User: My target is a zinc ribbon domain-containing protein from a Candidatus Lokiarchaeota archaeon: MGHKYGYYSLKMPLEEVLSRTHSFWATNSGTINSQTTTPNKLIYTLNIKRDISMMSYGETYTMKIGYNPDNETTYVSVEVSLSFGYGMQWLKPQGKMKQWALDLGTTPMKLERTIAPNFVKMFEDIQNMAPYTRVQEATMFCPSCGKINSRENTYCQECGTKLPV

The starting design is an 87-residue minibinder: MTFREEFDQDIARYRRIPNLPASIRRLIDEVEGQYAYLYSAYMRARAAERSGASAAERRRRKKEMEDAADRLDDMLDDLYDRLAALQ

Here is the predicted structure of the unmutated complex.
């Protein structure tokens, strides 16, 4: 099993990077199987798989997307895993990551065999930052049951209470 | 979707860029040619495996395929760098 890594930085808000990344995989045969976040909402981890076909081997992408509000920069660390990773099989994931970088307007890079310690440290630092407040603007809490809801909802999705205007 | 279908879609996308420099269009043509060569090398390596060719011959065909893939990878690196410079 083979692993290679990509590292990117973008002067782009976290939500825009997430949106463009979702769009990229939707148009590039990638299925986002999960998206998780840290308690402070500054780091999102996406797990993507691509369909297996003739001359296409199973590709798994783990993308960590973290925003540092101190310098208004979004950092991306990707780990690409192949079941039979060598030679020709790396052409496709190399290409996809370069295409993703082009679509987002960041510098394309060749995937590397080694983990970048400065990116590891950077994500640790971001994980320890204060909670990211922009996520709160799109949601509200139900006054009856406390469940989080979209601000567009007229009624709580859990208990049916009419939400304040 | 196969590797070939995806490759063809990617190439078609880049050819549609407005006012694409002639040098980039020629590089795209060269990339297509190298891909065709890689596919041929892949098929020869597959044939050697399926026919029970000697270990030495199987290794040689695999190396030919890997070298072709490495050259294609270098050409694609050049292409993507040039496309990034257009932005």

How does it sit?

Reply: All structures and binding effects here are computed, not measured. The binder engages with three helices. On helix 1, Phe3 rests against target Met55, Leu91 and Lys92, while Glu6 and Asp10 form salt bridges. Helix 2 and early helix 3 gather around target Met88. Further along helix 3, Asp73 and Asp77 pair with target lysines, and Tyr80 and Leu83 cover target Leu102.

User: With that as the incumbent, what does the binder mutation Phe3→Lys do?

Reply: It is predicted to be severely damaging. The ring that lies against target Met55 and Leu91 gives way to a flexible, charged chain, and the binder can no longer be placed reliably. This starting arrangement may depend on that nonpolar contact.

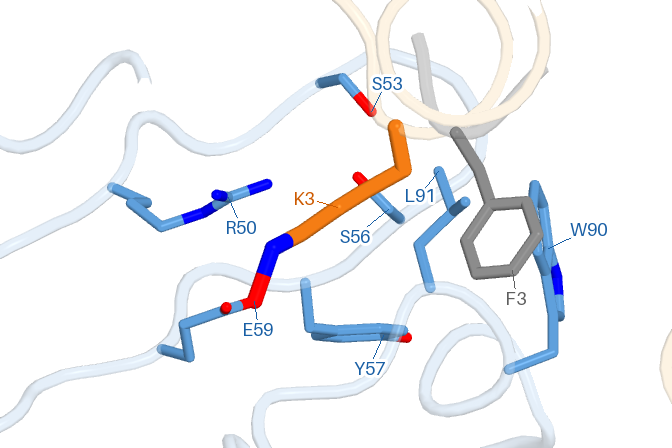
Phe3→Lys near target Arg50, Trp90 and Leu91, with the old side chain gray, the new one orange and target residues blue. Dashes in these pictures mark polar contacts in a single prediction; only those that persist from model to model count as bonds in the text.

User: What about Asp10→Gln?

Reply: This is also predicted to be very damaging, with no dependable binding mode. Asp10 on helix 1 forms a salt bridge with target Lys96 and a hydrogen bond to target Gln99. Glutamine can hydrogen-bond but is neutral, so the missing charge is a likely cause.

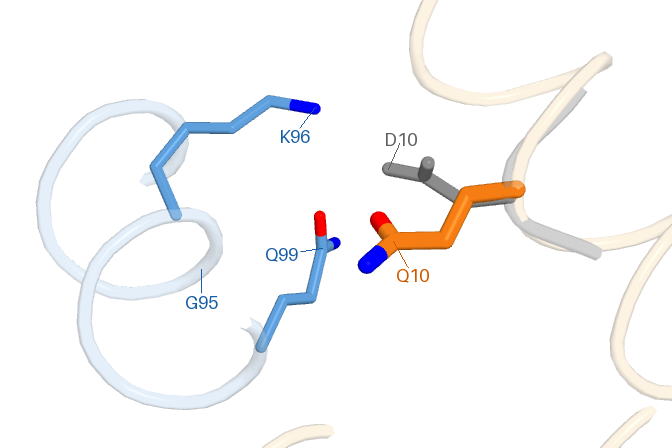
Asp10→Gln overlaid on the incumbent's pose, beside target Gly95, Lys96 and Gln99.

User: And Leu38→Tyr, on helix 2?

Reply: The prediction is strongly damaging. Leu38 touches target Met88, whereas the variant has no clear placement. A larger, rigid ring with a hydroxyl may fit that nonpolar contact poorly.

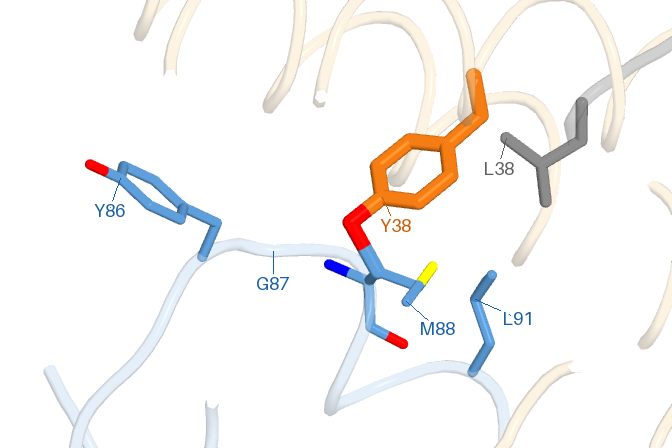
Leu38→Tyr with target Tyr86, Met88 and Leu91.

User: How does Met65→His fare?

Reply: It is predicted to be severely damaging. Met65 on helix 3 also leans on target Met88, and with histidine the docking becomes uncertain. In this design, a polar ring may be a poor substitute for pliable methionine.

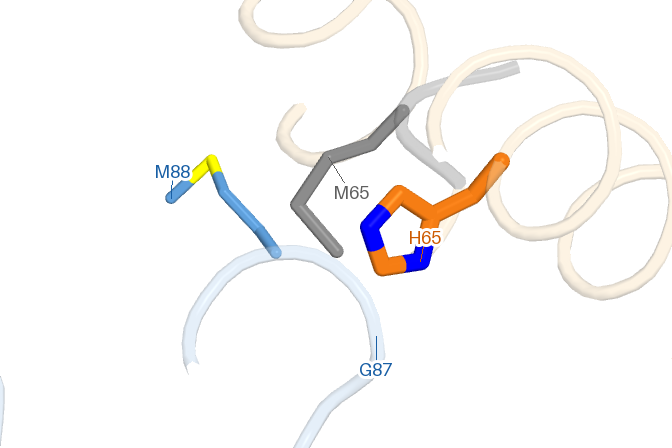
Met65→His beside target Gly87 and Met88.

User: Suppose the round is Gln9→Arg + Met65→His.

Reply: That pair is predicted to be highly damaging too. Gln9 on helix 1 has no persistent target partner, and placing arginine there does not restore a credible complex to the His65 variant.

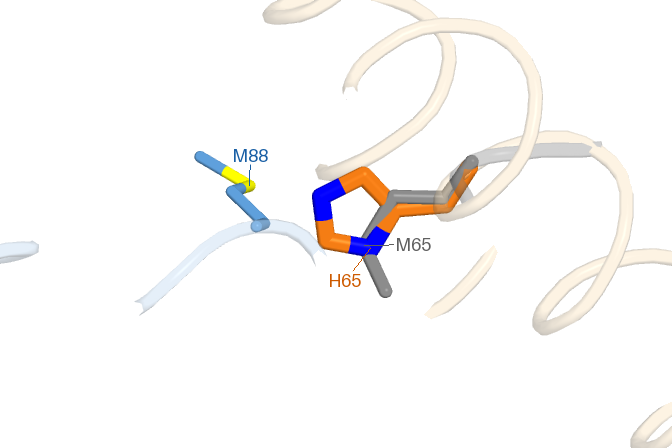
Met65→His superimposed on the incumbent's pose, next to target Met88.

User: What happens with Tyr80→Gly?

Reply: A heavily damaging effect is predicted. Tyr80 on helix 3 lies across target Lys98, Gln99 and Leu102 and hydrogen-bonds to that glutamine. Glycine removes the whole side chain and tends to loosen helices, either of which could explain why no convincing pose remains.

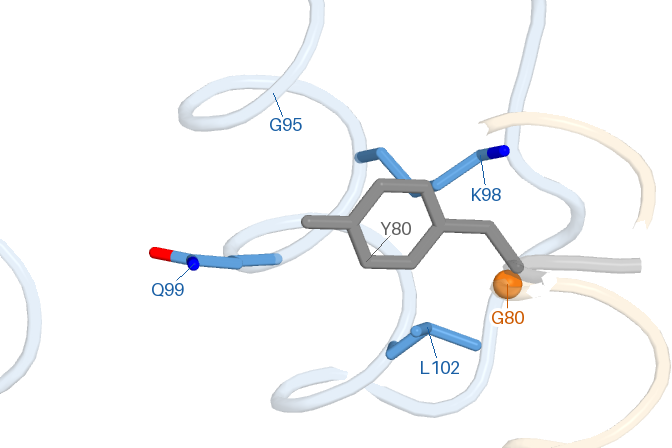
Tyr80→Gly facing target Gly95, Lys98, Gln99 and Leu102.

User: And Phe3→Lys + Asp73→Asn?

Reply: Together they are predicted to be severely damaging, leaving the binder's position unresolved. The variant gives up both the Phe3 ring and the charge through which Asp73, on helix 3, pairs with target Lys110. Lys3 alone already fares badly in this background, so the round says little about Asn73.

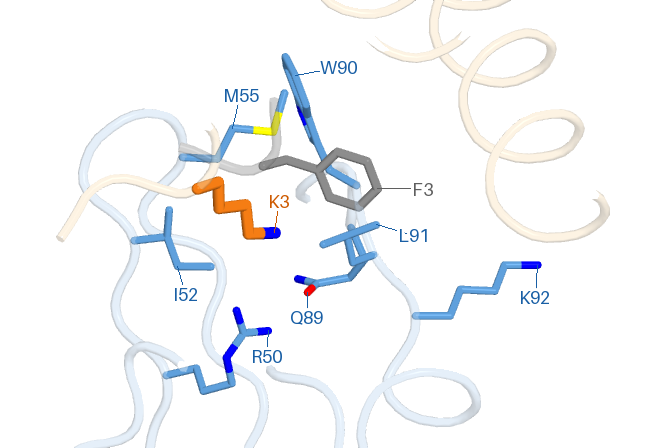
Phe3→Lys among target Arg50, Met55, Trp90 and Leu91.

User: What does Leu83→Gly do?

Reply: It is predicted to be very damaging, and no trustworthy pose emerges. Leu83, late in helix 3, meets target Leu102. Losing that hydrophobic contact, or fraying the helix, could be responsible.

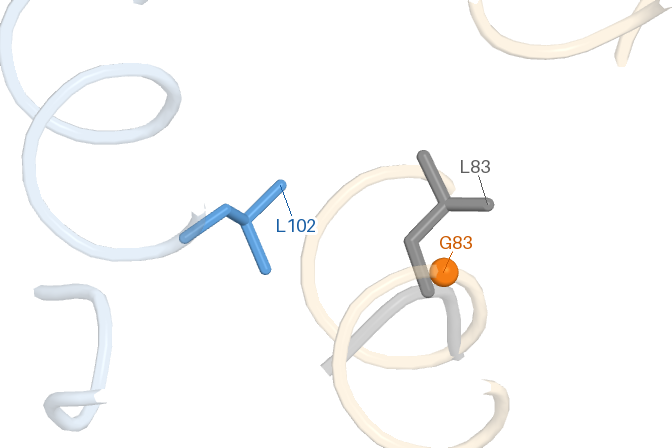
Leu83→Gly overlaid on the incumbent's pose, by target Leu102.

User: How about Gln9→Arg + Asp73→Asn?

Reply: This combination is predicted to be advantageous, and it becomes the incumbent. Unlike the glutamine, Arg9 hydrogen-bonds to the target's Thr27 backbone and Asn28, despite lying near the positive target Lys96. Asn73 still touches target Leu91, but trades the salt bridge with target Lys110 for hydrogen bonds to the backbone of target Trp90 and Lys92. An amide can both donate and accept hydrogen bonds, which plausibly suits this loop.

The binder also shifts. Its Phe3 gains target Trp90 and its Glu6 reaches target Asn28 and Ser29, while both let go of target Lys92, and binder Leu38 leaves target Met88. This round alone cannot divide the credit between the mutations.

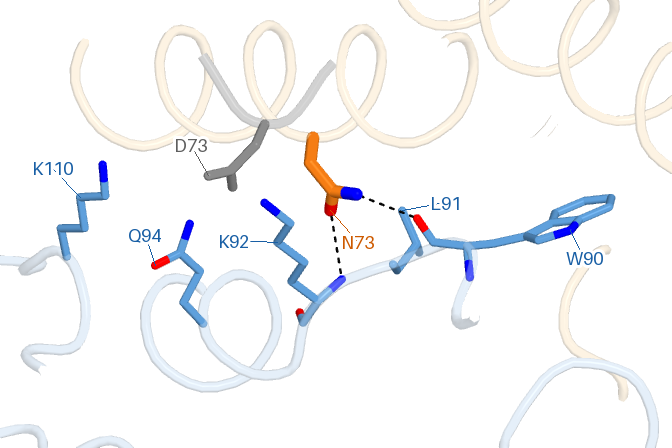
Asp73→Asn with target Trp90, Leu91, Lys92 and Lys110.

User: From there, what about Phe3→Trp + Lys62→Leu?

Reply: They are predicted to be severely damaging, with no reliable docking. In the incumbent, Phe3 nestles among target Ile52, Met55, Trp90 and Leu91, while Lys62 on helix 3 has no lasting target contact. Tryptophan may be too bulky, though an effect of Leu62 cannot be excluded.

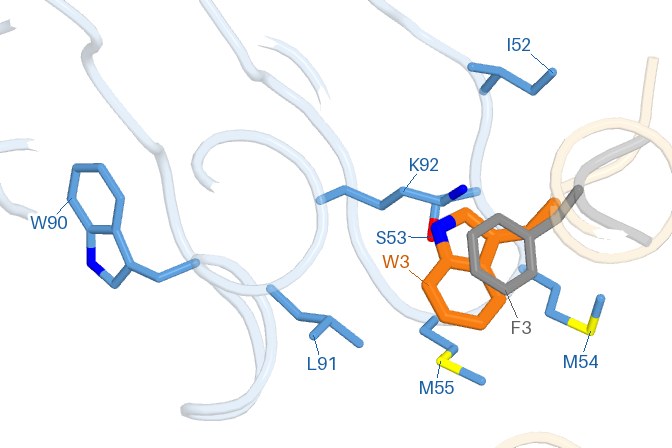
Phe3→Trp among target Ile52, Met55, Trp90 and Leu91.

User: And Tyr42→Phe + Leu72→Trp?

Reply: The pair is predicted to be damaging, though less drastically. On helix 2, Phe42 keeps the tyrosine's contact with target Trp90 and adds target Met55 and Met88. On helix 3, Trp72 keeps target Leu91 and adds Trp90, but binder Asn73 loses its contact with that leucine. The large ring may disturb its neighbour; extra contacts need not improve predicted binding.

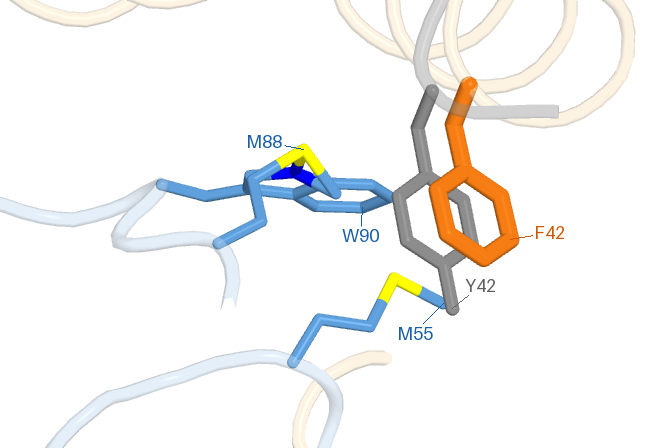
Tyr42→Phe against target Met55, Met88 and Trp90.

User: What comes of Tyr39→Phe + Asn73→Asp?

Reply: A strongly damaging result is predicted. Position 39 on helix 2 loses target Trp90. Asp73 regains target Lys110 but forfeits the backbone hydrogen bonds, and the binder moves, its Phe3 leaving target Trp90 and Leu91. This suggests that holding the Trp90 loop matters, although neither mutation is isolated.

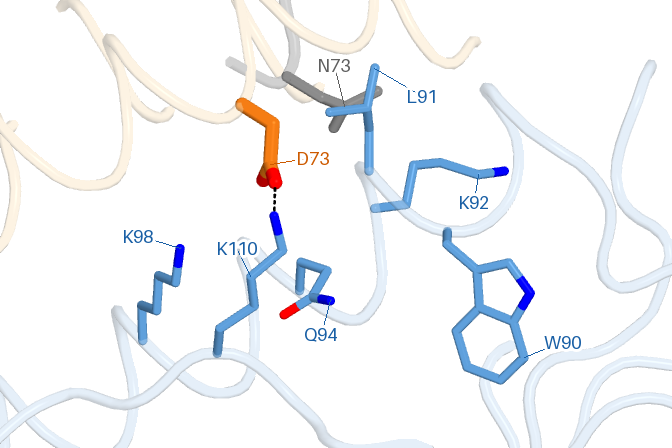
Asn73→Asp near target Trp90, Lys92 and Lys110.

User: What about Tyr80→Thr?

Reply: It is predicted to be highly damaging, leaving no well-defined complex. Threonine retains a hydroxyl but is probably too short to span target Gly95, Lys98, Gln99 and Leu102 as tyrosine does. Together with the glycine result, this points to a need for the ring's reach.

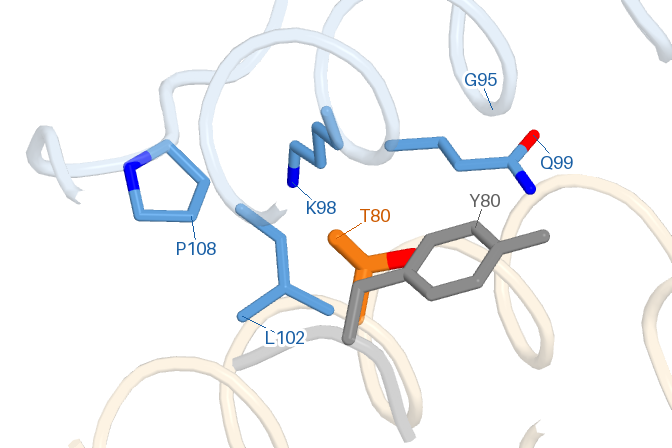
Tyr80→Thr facing target Lys98, Gln99 and Leu102.

User: And Phe3→Lys on the current incumbent?

Reply: Here it is predicted to be advantageous, and it is carried forward. The contacts do not explain why: packing against target Ile52, Met55, Trp90 and Leu91 disappears, and Lys3 sits near the like-charged target Arg50. Still, this design differs from the earlier Phe3→Lys + Asp73→Asn variant only by Arg9, so the arginine matters in this background, perhaps by anchoring helix 1.

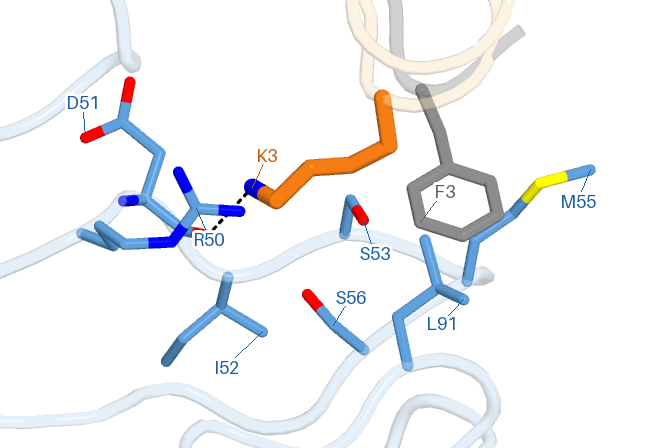
Phe3→Lys near target Arg50, Ile52, Met55 and Leu91.

User: How does Ala36→Glu + Met65→His do?

Reply: It is predicted to be tolerated, with essentially no change, so the incumbent stays. Position 36 on helix 2 has no stable target contact before or after. His65 preserves the contact with target Met88 and adds a hydrogen bond to target Trp90, while binder Ala69 and Asp70 pick up target Met88 and Lys92, respectively. The shifted pose may accommodate histidine better than the starting one.

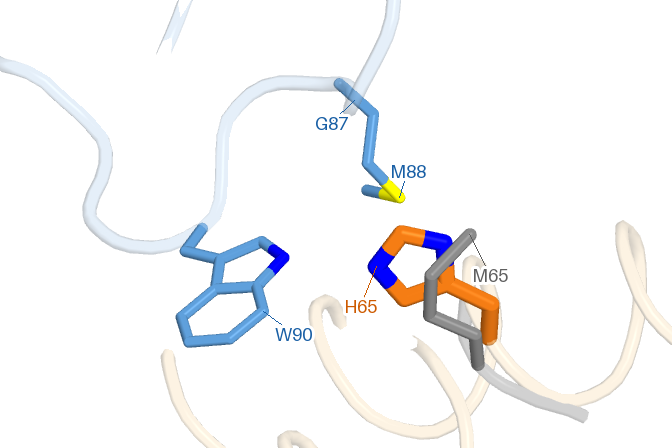
Met65→His beside target Gly87, Met88 and Trp90.

User: Which design is best overall, and what does this target want?

Reply: The best carries Phe3→Lys + Gln9→Arg + Asp73→Asn: MTKREEFDRDIARYRRIPNLPASIRRLIDEVEGQYAYLYSAYMRARAAERSGASAAERRRRKKEMEDAADRLNDMLDDLYDRLAALQ

Its predicted binding is far better than the starting design's, with moderate confidence in the interface.

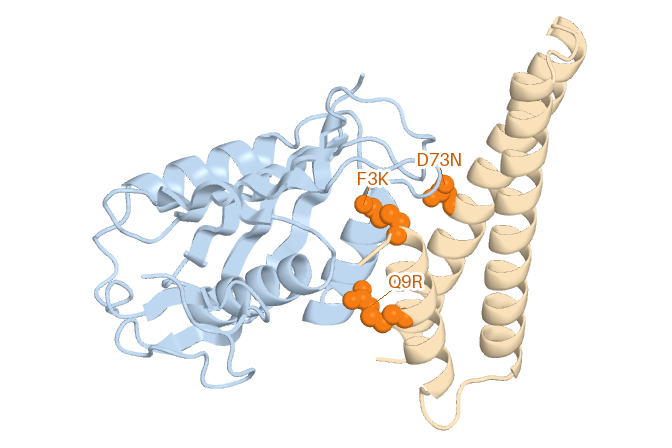
The whole final complex, with the target pale blue, the binder pale orange and side chains that differ from the start as orange spheres.

On binder helix 1, the predictions favor arginine at 9 reaching target Thr27 and Asn28, and an acid at 10 facing target Lys96. Binder Glu6 pairs with target Arg50 and Lys96, though it is never varied. Around the target's loop from Met88 to Lys92, they favor an amide at binder position 73 for backbone hydrogen bonds, with packing from binder Leu38, Tyr39, Tyr42, Met65 and Leu72. Against the target helix bearing Gln99 and Leu102, they favor a large aromatic at 80 and a hydrophobic side chain at 83.

They disfavor shrinking binder residues 80 or 83, neutralizing 10, enlarging 38 and possibly placing tryptophan at 3 or 72. Lysine at 3 is favored only alongside Arg9 and Asn73, and histidine at 65 also depends on its background, so a mutation rejected in one pose can deserve another look in the next.